The target is a DUF3107 domain-containing protein from Pseudoclavibacter.

Target sequence: MEVRIGIKHAPRELSFETDLTKDDFERIIEEAVEKDAAIVKLHDSKSRSYLVATASILYVELSGDQARRVGFIA

Starting nanobody, numbered sequentially along the chain: QVQLVESGGGLVQAGGTLKLSCAASGSIDEIIHMAWYRQAPGKQRELVASILSSGTINYADSVKGRFTISKDNAENTLYLRMNSLKPEDTAVYYCKALIFGRRVYRFYWGQGTQVTVSS

Folding the sequences together gives this model.
Amino acid sequence: MEVRIGIKHAPRELSFETDLTKDDFERIIEEAVEKDAAIVKLHDSKSRSYLVATASILYVELSGDQARRVGFIA
Amino acid sequence: QVQLVESGGGLVQAGGTLKLSCAASGSIDEIIHMAWYRQAPGKQRELVASILSSGTINYADSVKGRFTISKDNAENTLYLRMNSLKPEDTAVYYCKALIFGRRVYRFYWGQGTQVTVSS
Repeated sequence: MEVRIGIKHAPRELSFETDLTKDDFERIIEEAVEKDAAIVKLHDSKSRSYLVATASILYVELSGDQARRVGFIA
Repeated sequence: QVQLVESGGGLVQAGGTLKLSCAASGSIDEIIHMAWYRQAPGKQRELVASILSSGTINYADSVKGRFTISKDNAENTLYLRMNSLKPEDTAVYYCKALIFGRRVYRFYWGQGTQVTVSS
């Protein structure tokens, strides 16, 4: 699943791939807003971590149906 | 697009009660989180109370027992009932929402409503 994050005053979006589902990613964002956290830590599918100031997040766009994982029929 | 419009602020004497409203309008699929923040002159904006779509509620310690947050899902409206108001509650109160629509989660802020508590 692709994640795009609009960041206040940034010239471009933060963009990465995640192995999380939409619901799992939403839960991460919900916990950050619930706790009034200053920073949210996000992980991509390549083991990179991103520290993002919660107050700087303008929007989060999720695209792709829960990763087009080509499963084997076996 | 979503707009948040606060109302219900005003001047009240200490010990009084006010009820703030925040109406959300526009293209809304789901409201994930709504909150009241306040900013007193010369101070940083601070969380007052919040409510998740699940119904989980949080209050700042300074308002616990005096303020009650609630929402009307049919009208997409957030409320803050403020009882036993003190001069230190004087601030501009802002509505904040995290709203999902058209595959995007976006934060929105209202313009704020002034609450003034006289001693």

All structures and outcomes here come from computation, and none is measured experimentally.

Q: Binder Arg106, in CDR3, rests against Tyr59 on a target strand. What does R106V do?

A: It is predicted to impair binding, and the variant has no reliable docked model. Valine may be too short to lie along the tyrosine ring as arginine does.

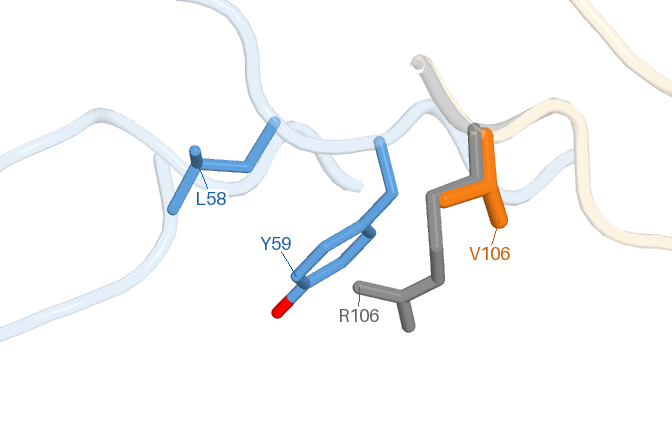
R106V beside target Leu58 and Tyr59, with the old side chain gray, the new one orange and target residues blue. In every panel, a dashed line is a polar contact in that particular model; the text follows the consensus of the predictions, so the two can differ.

Q: Binder Phe107, in CDR3, touches target Val33 and Ile57 and forms a backbone hydrogen bond with target Leu58. How does F107Y fare?

A: It is expected to reduce affinity sharply. Its placement is uncertain, but the added hydroxyl probably suits these nonpolar neighbours poorly.

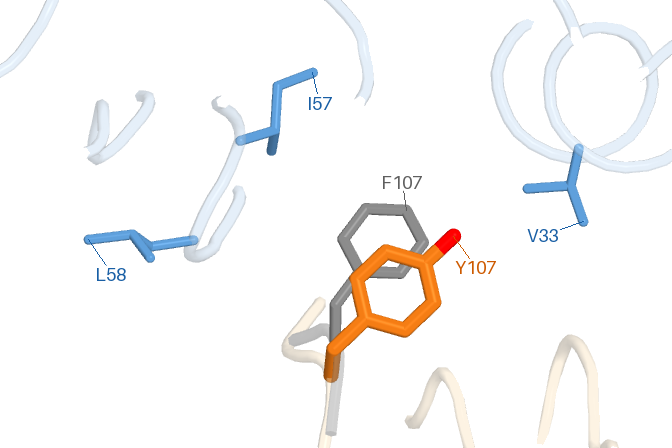
F107Y with target Val33, Ile57 and Leu58.

Q: Binder Leu52 (CDR2) touches target Glu34, and Arg103 (CDR3) grazes the target strand. Binder Tyr105 (CDR3) hydrogen-bonds to target Glu26, contacts Leu62 and pairs backbones with Val60. What follows from L52Y, R103Y and Y105S?

A: The variant comes out far behind in the prediction, without a dependable pose. Losing the ring at 105 is a plausible cause, though the swaps cannot be separated.

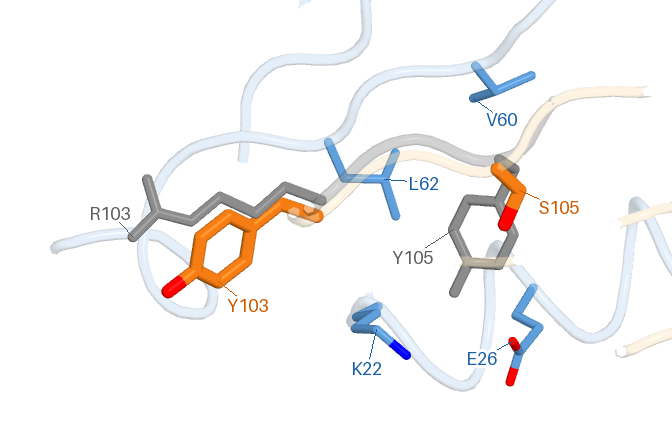
Y105S and R103Y laid onto the earlier pose, near target Lys22, Glu26, Val60 and Leu62.

Q: Binder Glu30 (CDR1) has no steady partner, while Thr56 and Asn58 (CDR2) only brush target Glu34. What about E30G, T56R and N58P?

A: Together they are expected to hurt, and no clear pose emerges. The old contacts explain little, though glycine and proline could disturb the binder's backbone.

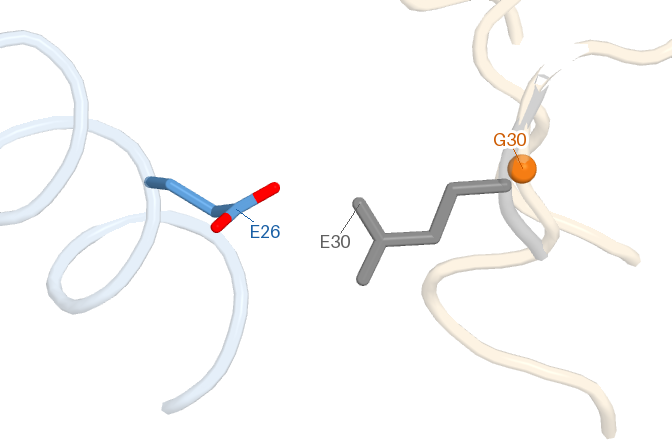
E30G laid onto the earlier pose, near target Glu26.

Q: Binder His33, in CDR1, sits against Val33 on the target helix. What is the effect of H33Y?

A: It is predicted to improve binding, and the variant becomes the current lead. Tyrosine keeps the same partner, and its larger ring may cover the valine better.

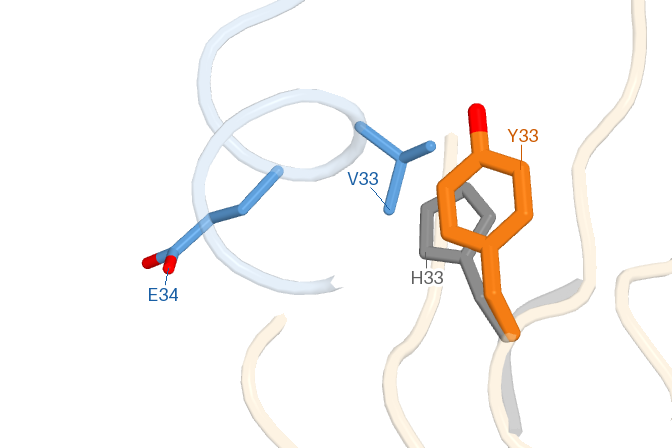
H33Y with target Val33 and Glu34.

Q: In the current lead, binder Thr56 skims target Glu34, Tyr105 hydrogen-bonds to target Lys22 and Glu26, and Phe107 covers target Val33 and Ile57. How do T56D, Y105R and F107G compare?

A: They are expected to reduce affinity greatly, and the docking becomes uncertain. Removing both rings probably costs nonpolar packing, but no swap can be blamed individually.

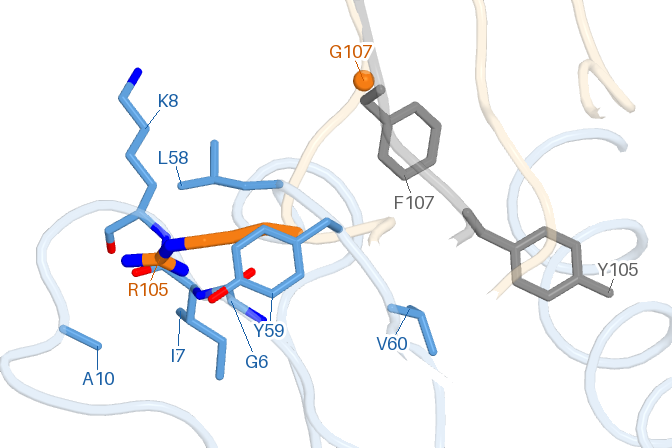
Y105R and F107G laid onto the earlier pose, with target residues including Leu58, Tyr59 and Val60.

Q: Binder Thr56 and Tyr105 hold those same contacts, and Gly101 (CDR3) has no regular partner. What happens with T56R, G101T and Y105F?

A: This variant comes out ahead in the prediction, and all three swaps are carried forward. Arg56 forms a salt bridge with target Glu34, while Thr101 stays uninvolved. Phe105 keeps the backbone bond to target Val60 and nestles against it, Lys22, Phe25, Glu26 and Ile29. Elsewhere, binder Glu30 pairs with target Lys22, Leu52 reaches target Glu30, and Leu98 meets target Ile29. Charge pairing and deeper nonpolar packing may both contribute.

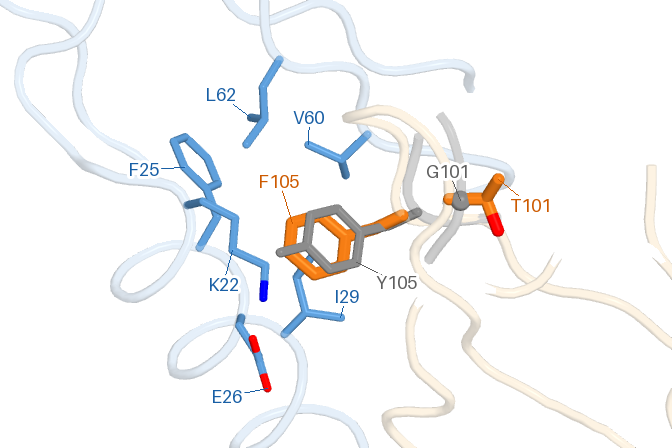
Y105F and G101T, with target Lys22, Phe25, Glu26, Ile29, Val60 and Leu62.

Q: Binder Phe100, in CDR3, lies against target Lys22. What does F100D change?

A: The swap is expected to hurt. Aspartate hardly reaches the lysine. Binder Tyr37 gains a hydrogen bond to target Asp36, but binder Glu30 loses its salt bridge, and Leu98 and Phe105 leave target Ile29. A ring along the lysine's carbon chain seems more useful here than an opposite charge.

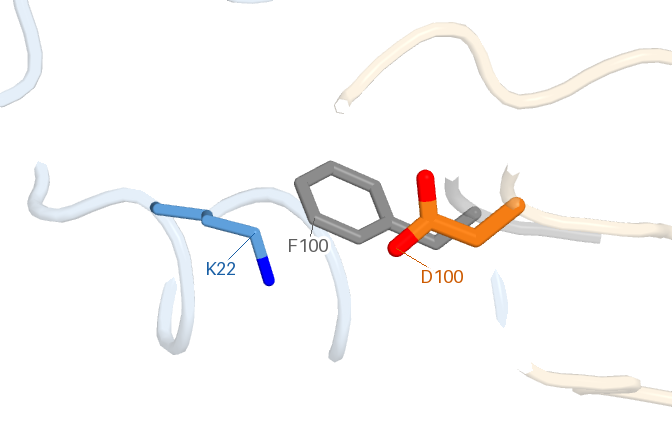
F100D with target Lys22.

Q: Binder Leu52 leans on Glu30 and Glu34 of the target helix. How does L52I fare?

A: It is expected to enhance affinity and joins the current lead. Isoleucine keeps both contacts, and neighbouring binder Ser53 gains a hydrogen bond to target Glu30. Branching nearer the backbone may settle CDR2 against the helix.

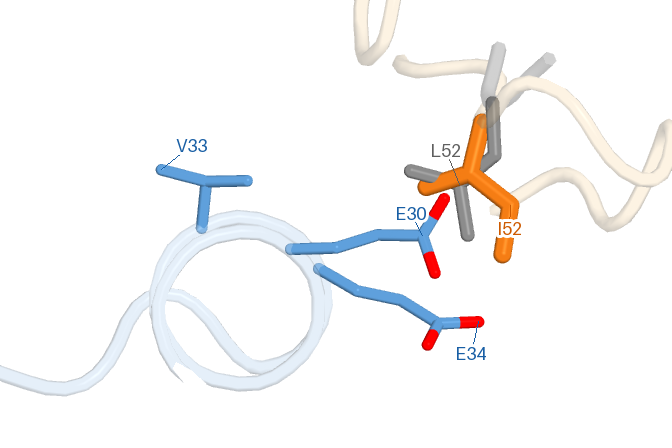
L52I with target Glu30, Val33 and Glu34.

Q: Binder Ile32, in CDR1, contacts target Glu26 and Glu30. What comes of I32Y?

A: It is predicted to impair binding severely, leaving no trustworthy pose. Tyrosine may be too bulky this close to the helix.

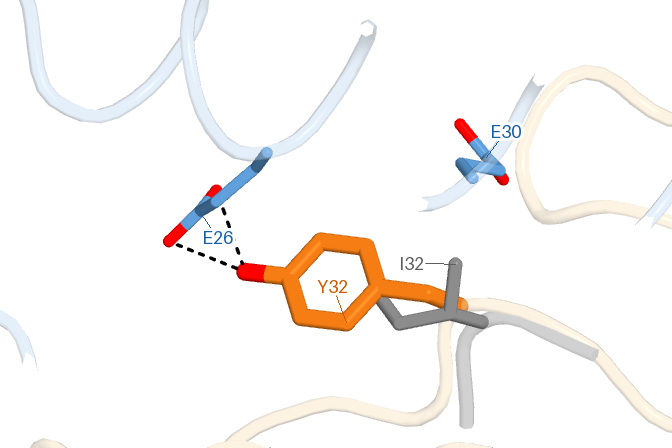
I32Y with target Glu26 and Glu30.

Q: Binder Leu98 (CDR3) touches target Ile29, Phe105 sits between the target's helix and strand, and Phe107 meets target Val33 and Ile57. What about L98V, F105Q and F107Y?

A: The prediction puts this variant far behind, with its position unresolved. F107Y is already unfavorable alone, and the other swaps may further thin the nonpolar packing.

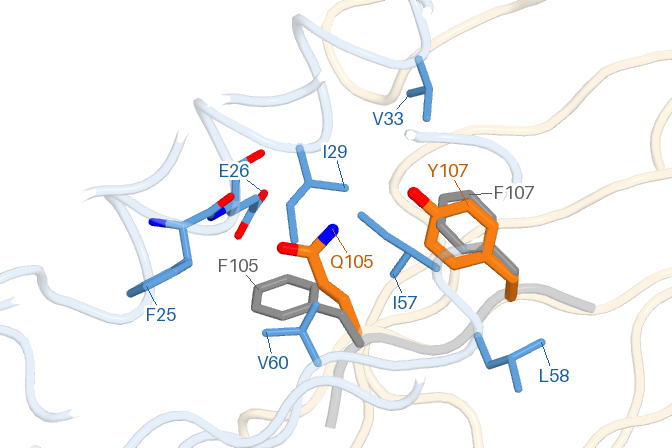
F105Q and F107Y laid onto the earlier pose, with target Phe25, Ile29, Val33, Ile57 and Val60.

Q: Binder Glu30 forms a salt bridge with target Lys22 but also lies near the like-charged target Glu26. What does E30R do?

A: It is expected to hurt badly. Arginine bridges to Glu26 in place of Lys22, while binder Phe105 loses target Lys22 and Phe25, and Leu98 loses target Ile29. The new pairing apparently fails to repay the lost packing.

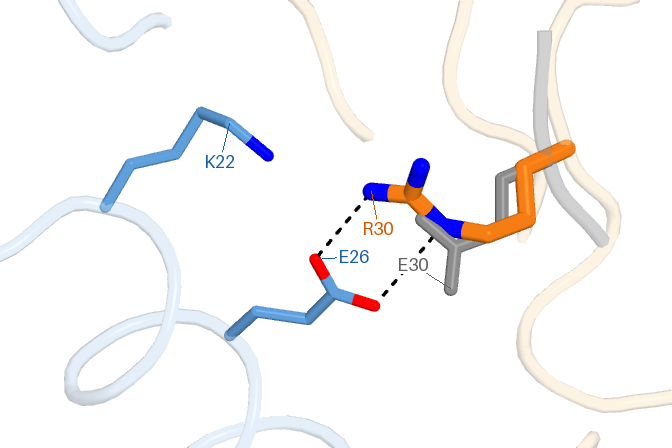
E30R with target Lys22 and Glu26.

Q: Binder Ile52 touches target Glu30 and Glu34, Val104 (CDR3) rests on target Tyr59 and Glu61, and Phe105 contacts target Phe25, Ile29 and their neighbours. How do I52L, V104A and F105K perform?

A: A large drop in affinity is predicted, with no settled pose. I52L undoes an earlier gain, alanine offers less surface, and lysine would bring charge into a largely nonpolar site. Any of these could contribute.

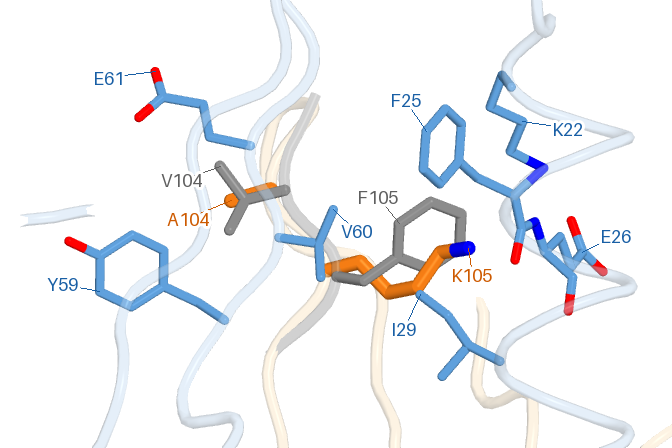
F105K and V104A laid onto the earlier pose, with target Phe25, Ile29, Tyr59, Val60 and Glu61.

Q: Binder Ser53 hydrogen-bonds to target Glu30, Arg106 lies on target Tyr59, and Phe107 touches target Val33 and Ile57. What results from S53Y, R106V and F107W?

A: They are predicted to impair binding heavily, and the model cannot place the variant reliably. R106V is unfavorable by itself, and the bulkier residues at 53 and 107 may add crowding.

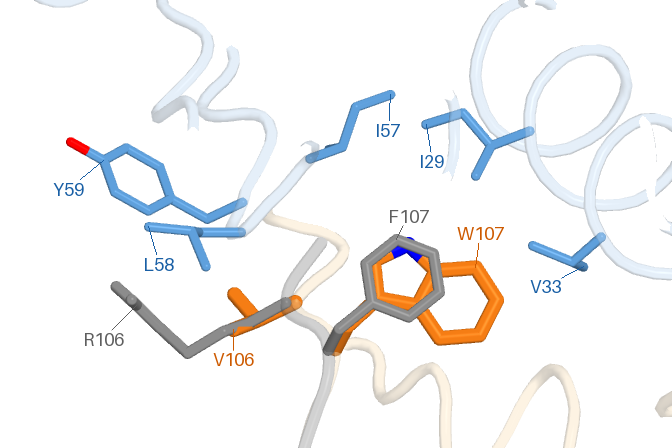
F107W and R106V laid onto the earlier pose, with target Ile29, Val33, Ile57, Leu58 and Tyr59.

Q: Binder Glu30 pairs with target Lys22, Ile52 meets target Glu30 and Glu34, and Phe105 lies among target Phe25, Ile29 and Val60. What about E30L, I52F and F105Y?

A: This combination comes out far behind in the prediction and lacks a convincing pose. Leucine cannot keep the salt bridge, and phenylalanine may crowd the helix. Tyrosine at 105 is compatible with earlier leads, so it may not be the main cause.

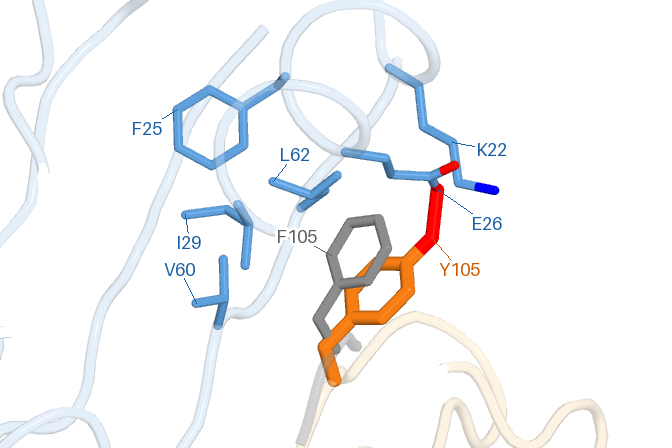
F105Y with target Lys22, Phe25, Glu26, Ile29, Val60 and Leu62.

Q: Binder Arg56 forms a salt bridge with target Glu34. What is the effect of R56D?

A: It is expected to reduce affinity. Aspartate puts a negative charge beside the glutamate, probably turning attraction into repulsion.

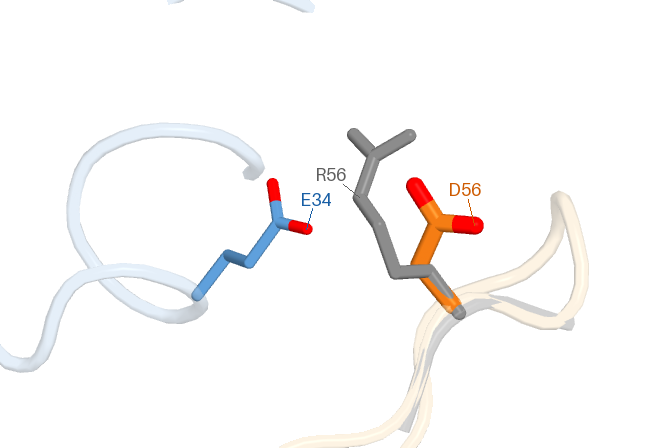
R56D with target Glu34.

Q: Binder Ile52 rests against target Glu30 and Glu34. How does I52R compare?

A: It is predicted to impair binding substantially. Arginine forms salt bridges with both glutamates and binder Phe107 gains target Ile29, while binder Ser53 loses its hydrogen bond. These contacts do not readily explain so large a loss, though confining a long, charged side chain here may be costly.

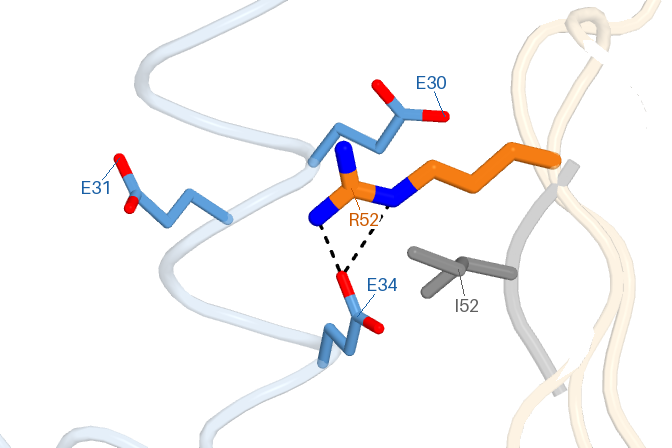
I52R with target Glu30, Glu31 and Glu34.

Q: In the current lead, binder Phe107 still touches target Val33 and Ile57 and pairs backbones with Leu58. What does F107Y do in this setting?

A: Again it is expected to hurt greatly, with no secure pose. The site appears to disfavor the hydroxyl despite the changes elsewhere.

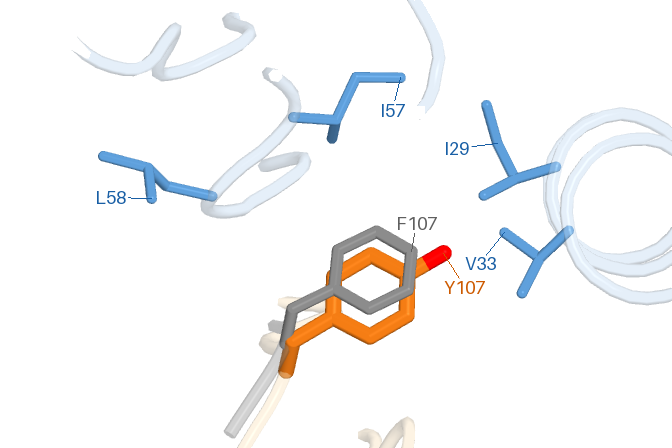
F107Y with target Ile29, Val33, Ile57 and Leu58.

The best design carries H33Y, L52I, T56R, G101T and Y105F. It is predicted to bind far better than the starting nanobody, with a confidently modelled interface.

Final sequence: QVQLVESGGGLVQAGGTLKLSCAASGSIDEIIYMAWYRQAPGKQRELVASIISSGRINYADSVKGRFTISKDNAENTLYLRMNSLKPEDTAVYYCKALIFTRRVFRFYWGQGTQVTVSS

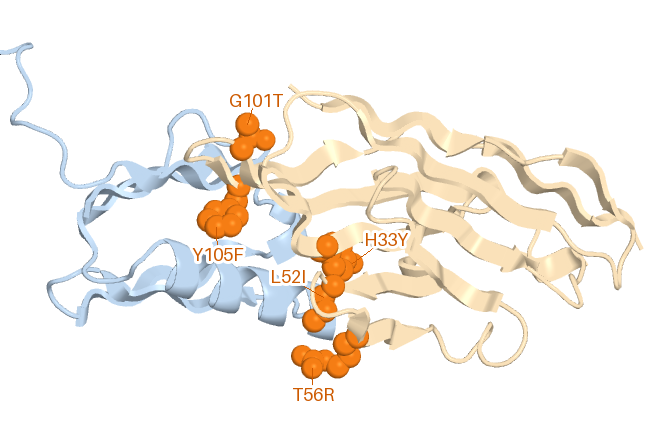
The final complex, with the target pale blue, the binder pale orange and side chains that differ from the start as orange spheres.

The predictions favor a CDR3 that pairs with the target strand, through backbone bonds from binder positions 103, 105 and 107 to target Leu62, Val60 and Leu58. Phenylalanine suits 107 and appears to suit 105, both facing nonpolar surface between strand and helix, although the gain at 105 comes alongside other swaps. Binder Val104 and the long Arg106 cover target Tyr59.

Along the target helix, the predictions favor aromatic rings at binder 33 and 100, against target Val33 and Lys22, and compact isoleucines at binder 32 and 52. An acid at binder 30 pairs with target Lys22, a base at 56 with target Glu34, and serine at 53 hydrogen-bonds to target Glu30.

They disfavor tyrosine at binder 32 or 107, valine at 106, aspartate at 56 or 100, and arginine at 30 or 52. Even on this acidic helix, a new salt bridge does not guarantee better predicted binding.